User: The target is an RNA-binding S4 domain-containing protein from a Rhodobiaceae bacterium: MLTTTDALAETISAQRVDLWLWHARFAPTRTRASAFVREGRVRINKVKAKRASALVRIGDVITFASPRDVRVIRVEAISDRRLGAPAAAELYTEVGESIPQHN

The starting design is a 71-residue minibinder: HHSREEIERELRLTRRAIRWLRRGIRANRARLERARREGASEREVRRYERIVRIMEEWLREDEEEERALEQ

Where do they meet?

Reply: The binder's two helices lie across a largely basic surface. On the target, strand residues T63, A65 and V70 and loop residue P67 offer nonpolar surface, bordered by R38, R41, R43, K48, K50, R51 and R68, with acidic E39 and D69 among them. All structures and binding outcomes here are computed, not measured.

User: The starting design is our incumbent. What does A27L do in the first round?

Reply: It is predicted to be tolerated, with no real change. Alanine in helix 1 makes no lasting contact, while leucine reaches the target's P67, and binder L13 meets target R38. These additions bring no clear benefit, so the incumbent stays.

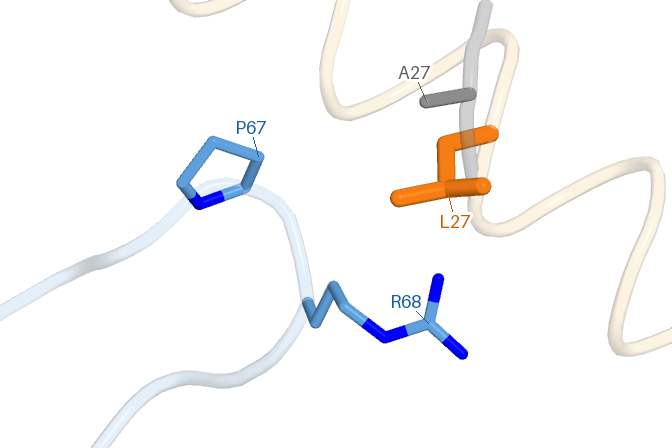
A27L near target P67 and R68, with the old side chain gray, the new one orange and target residues blue. In every panel, a dashed line is a polar contact in that particular model; a bond that most other predictions lack is treated as absent in the text.

User: And A17V, in the same helix?

Reply: That comes out behind in the prediction and is dropped. Both side chains rest against the target's G40. Glycine lets a helix approach closely, so branched valine may be too bulky for the gap.

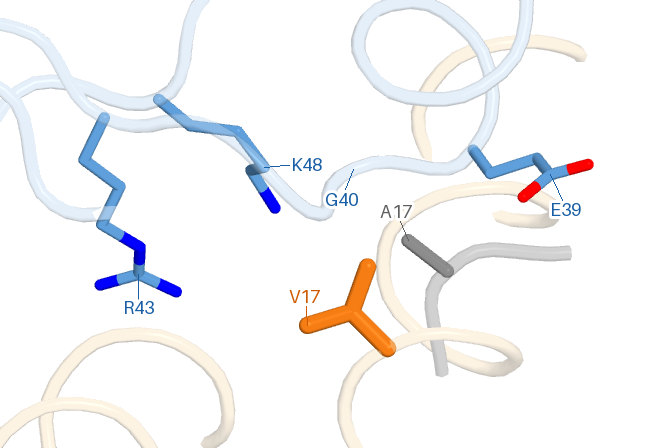
A17V with target E39, G40, R43 and K48.

User: What about R53E in helix 2?

Reply: The prediction is level, and the edit is not kept. Neither residue holds a contact with the target, which probably explains why reversing the charge matters so little.

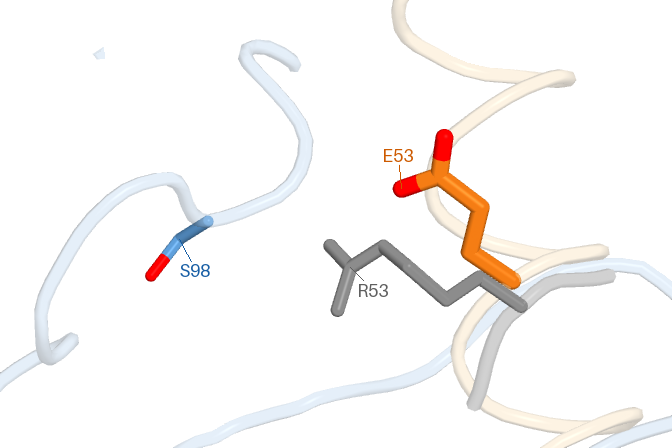
R53E with target S98.

User: How does W58T fare?

Reply: It is a predicted loss, so W58 stays. In helix 2, tryptophan covers the target's R43, T63 and A65, whereas threonine reaches only R43. Binder E61 and E65 also lose their salt bridges to target R43 and K50, despite new contacts from helix 1. The broad ring seems to seat this helix.

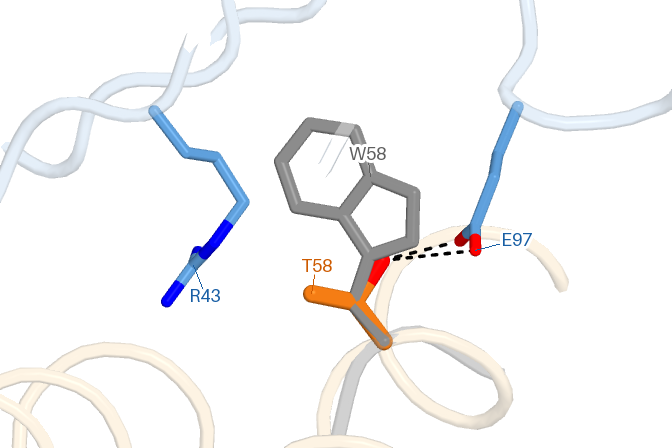
W58T with target R43 and E97, the old binder overlaid on the new pose.

User: What happens with R16K?

Reply: It is computed to be neutral and is set aside. Arginine in helix 1 forms a salt bridge with the target's E39, which lysine only grazes. That pairing appears dispensable.

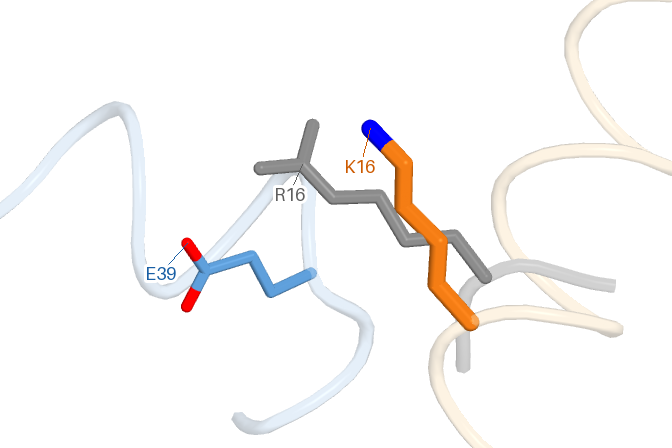
R16K with target E39.

User: And E44V?

Reply: This is expected to bind about as well as the incumbent, which stays. Glutamate in helix 2 has no regular partner, and valine merely brushes the target's I99. Binder I51 loses contact with target V70 while binder L13 gains target R38, with no clear net effect.

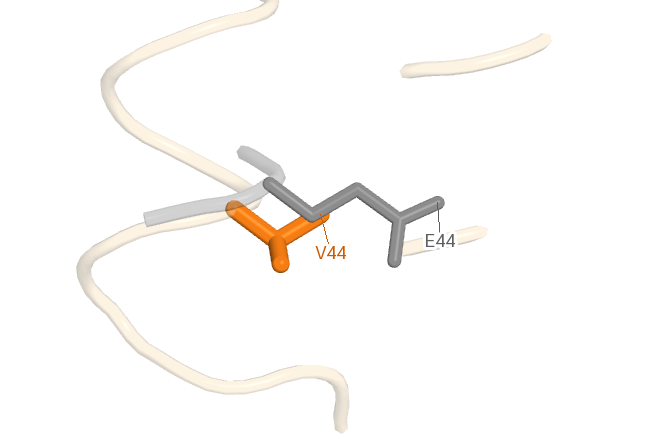
E44V, with no target residue near enough to draw.

User: What does M55Y do?

Reply: It is predicted to be advantageous and becomes the incumbent. Methionine in helix 2 only skims the target's S66. Tyrosine lies against target A65 and V70 and hydrogen-bonds to the S66 backbone. A ring that covers nonpolar surface and ends in a hydroxyl seems to suit this spot, even though binder R47 loses its salt bridge to target D69.

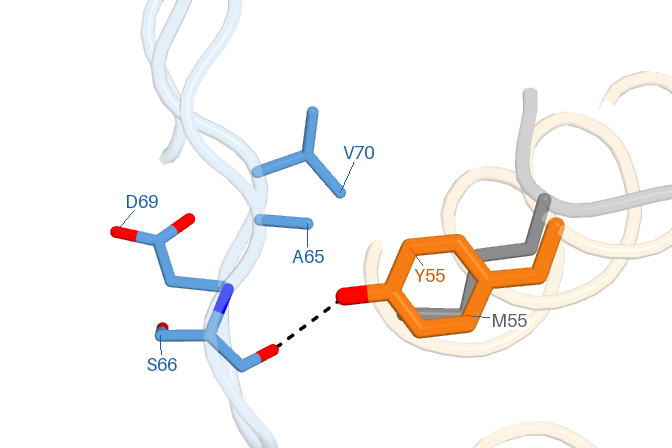
M55Y with target A65, S66, D69 and V70.

User: Then how about Y55H?

Reply: Histidine is computed to be unfavorable, so tyrosine stays. The smaller, more polar ring hardly reaches the target's A65 and V70 and loses the S66 hydrogen bond. Binder R31 also loses its bond to the target's P67 backbone. Aromatic character alone is apparently not enough.

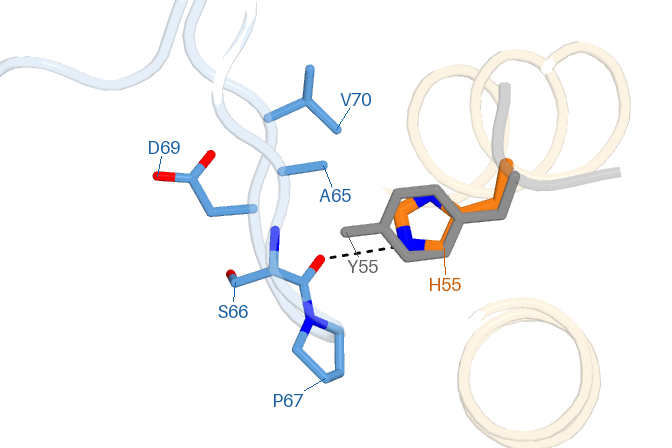
Y55H with target A65, S66, P67, D69 and V70.

User: What does E44V do on this incumbent?

Reply: It is predicted to be tolerated, without a gain, and is not carried forward. Neither side chain engages the target steadily. A new hydrogen bond from binder R50 to the target's V70 backbone makes no evident difference.

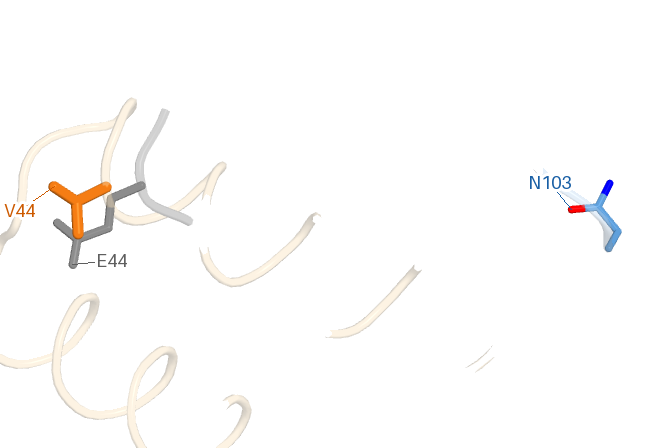
E44V with target N103.

User: And G24A in helix 1?

Reply: That comes out ahead in the prediction, making M55Y+G24A the incumbent. Neither residue has a stable target contact, but binder Y55 gains a hydrogen bond to the target's D69 backbone. Alanine favors a helix more than glycine does, so the benefit may come from a steadier scaffold.

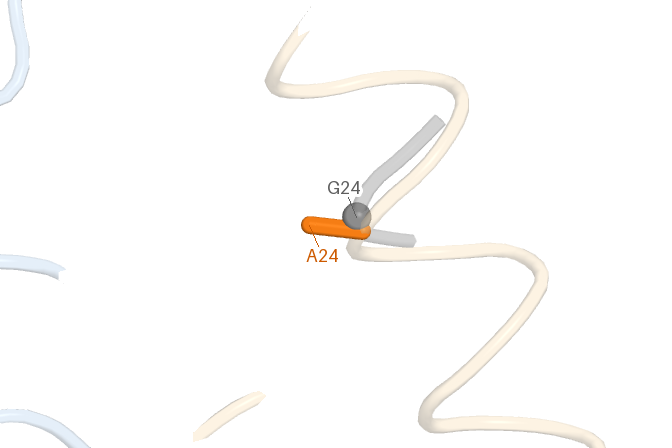
G24A, with no target residue near enough to draw.

User: What about W20F?

Reply: The prediction is essentially unchanged, and W20 stays. From helix 1, either ring lies against the target's R41, A65, S66 and P67. Phenylalanine seems to provide enough aromatic surface here.

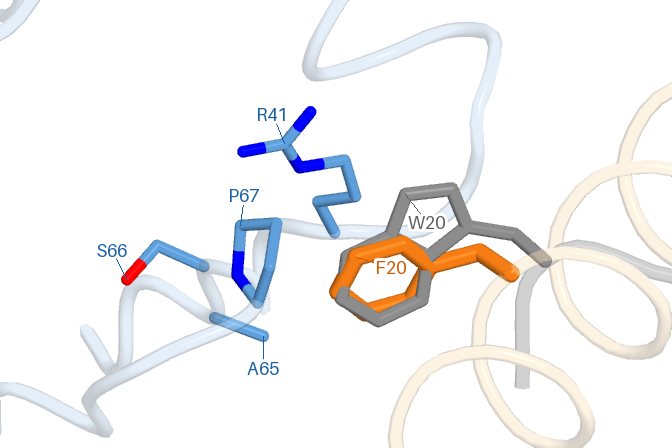
W20F with target R41, A65, S66 and P67.

User: How does I51E fare?

Reply: It is predicted to be severely damaging and is discarded. Isoleucine in helix 2 sits against the target's V70, which glutamate scarcely touches. Binder L13 also loses target K48 and K50, and binder R16 loses target E39, though binder I54 and W58 gain contacts. A charge beside this nonpolar patch plausibly unsettles the whole pose.

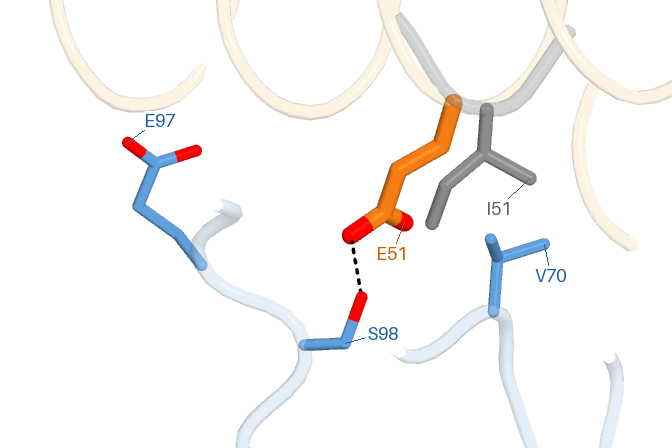
I51E with target V70, E97 and S98, the old binder overlaid on the new pose.

User: And E65S?

Reply: That design is expected to be a weaker binder, so E65 remains. Glutamate, late in helix 2, forms salt bridges with the target's K48 and K50. Short, uncharged serine reaches neither, which likely explains the loss.

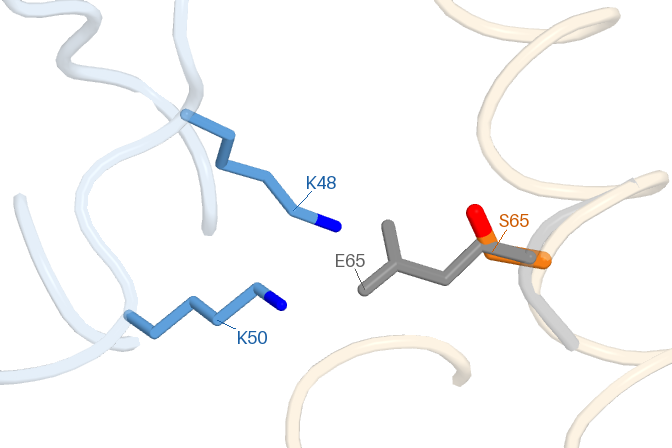
E65S with target K48 and K50.

User: What does R47L do?

Reply: It comes out behind in the prediction and is dropped. In this incumbent, R47 in helix 2 again has its salt bridge to the target's D69. Leucine trades that for contact with target I99, apparently a poor substitute for the charge pair.

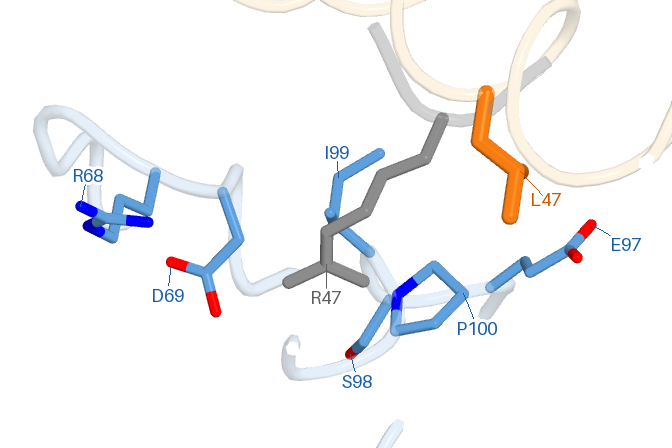
R47L with target R68, D69, E97, S98, I99 and P100.

User: What about Y55T?

Reply: It is a large predicted loss, and the incumbent stands. Threonine gives up tyrosine's contacts with the target's A65 and V70, along with its bonds to the S66 and D69 backbone. It has a hydroxyl too, but presumably lacks the reach to use it.

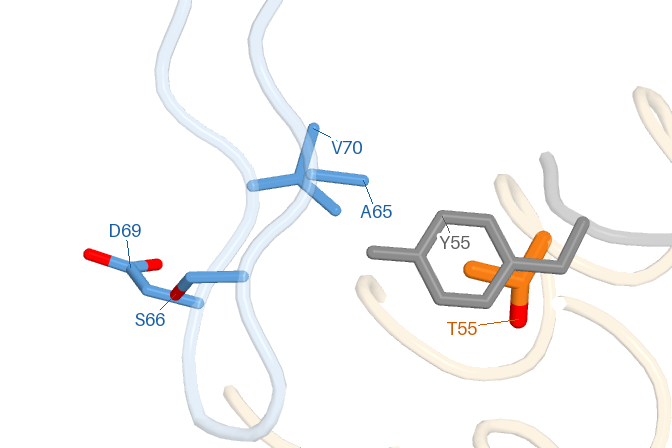
Y55T with target A65, S66, D69 and V70.

User: And E10L?

Reply: This is a predicted gain and becomes the incumbent. Glutamate, early in helix 1, has a salt bridge with the target's K50. Leucine rests against that lysine instead, and binder I54 gains contact with target V70. Lysine's hydrocarbon stem can suit a nonpolar neighbor, and binder E65 still pairs with its charge, which may explain why the exchange pays.

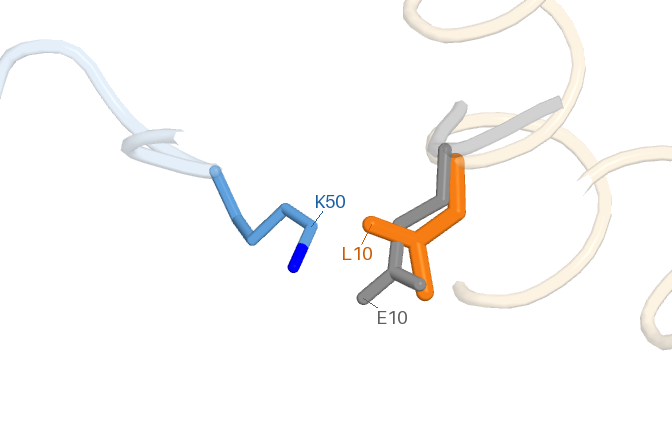
E10L with target K50.

User: Which design is best overall?

Reply: M55Y+G24A+E10L comes out far ahead of the start in the prediction, with a confidently modelled interface. Its sequence is: HHSREEIERLLRLTRRAIRWLRRAIRANRARLERARREGASEREVRRYERIVRIYEEWLREDEEEERALEQ

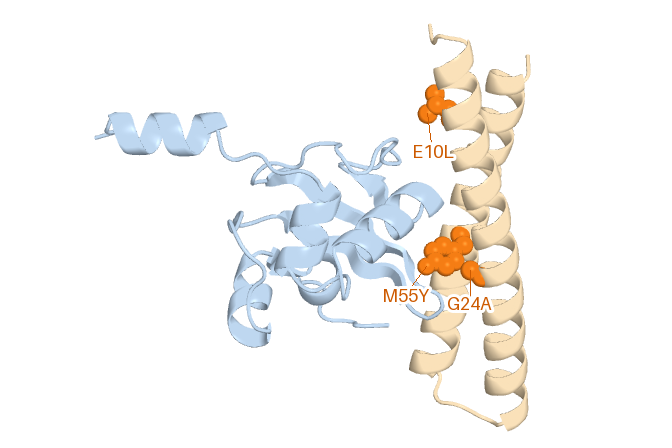
The final complex, with the target pale blue, the binder pale orange and side chains that differ from the start as orange spheres.

User: So what does this target want from a binder?

Reply: The predictions favor an aromatic center. That means tyrosine at binder position 55, covering target A65 and V70 and bonding to the nearby backbone, and tryptophan at 58, over target R43, T63 and A65. At binder position 20, either tryptophan or phenylalanine serves beside target P67.

Around that center, they favor binder E65 facing target K48 and K50, binder R47 facing target D69, and leucine at binder position 10 along target K50. Binder position 51 does better nonpolar, 17 small, and 24 as alanine rather than glycine. Binder E61 and D62 pair with target R43 and K48, and binder N28 and R31 bond to the target's P67 backbone, though no round tests these directly.

The predictions argue against smaller side chains at binder positions 55 and 58, an acid at 51, added bulk at 17, and removing the charge at 47 or 65.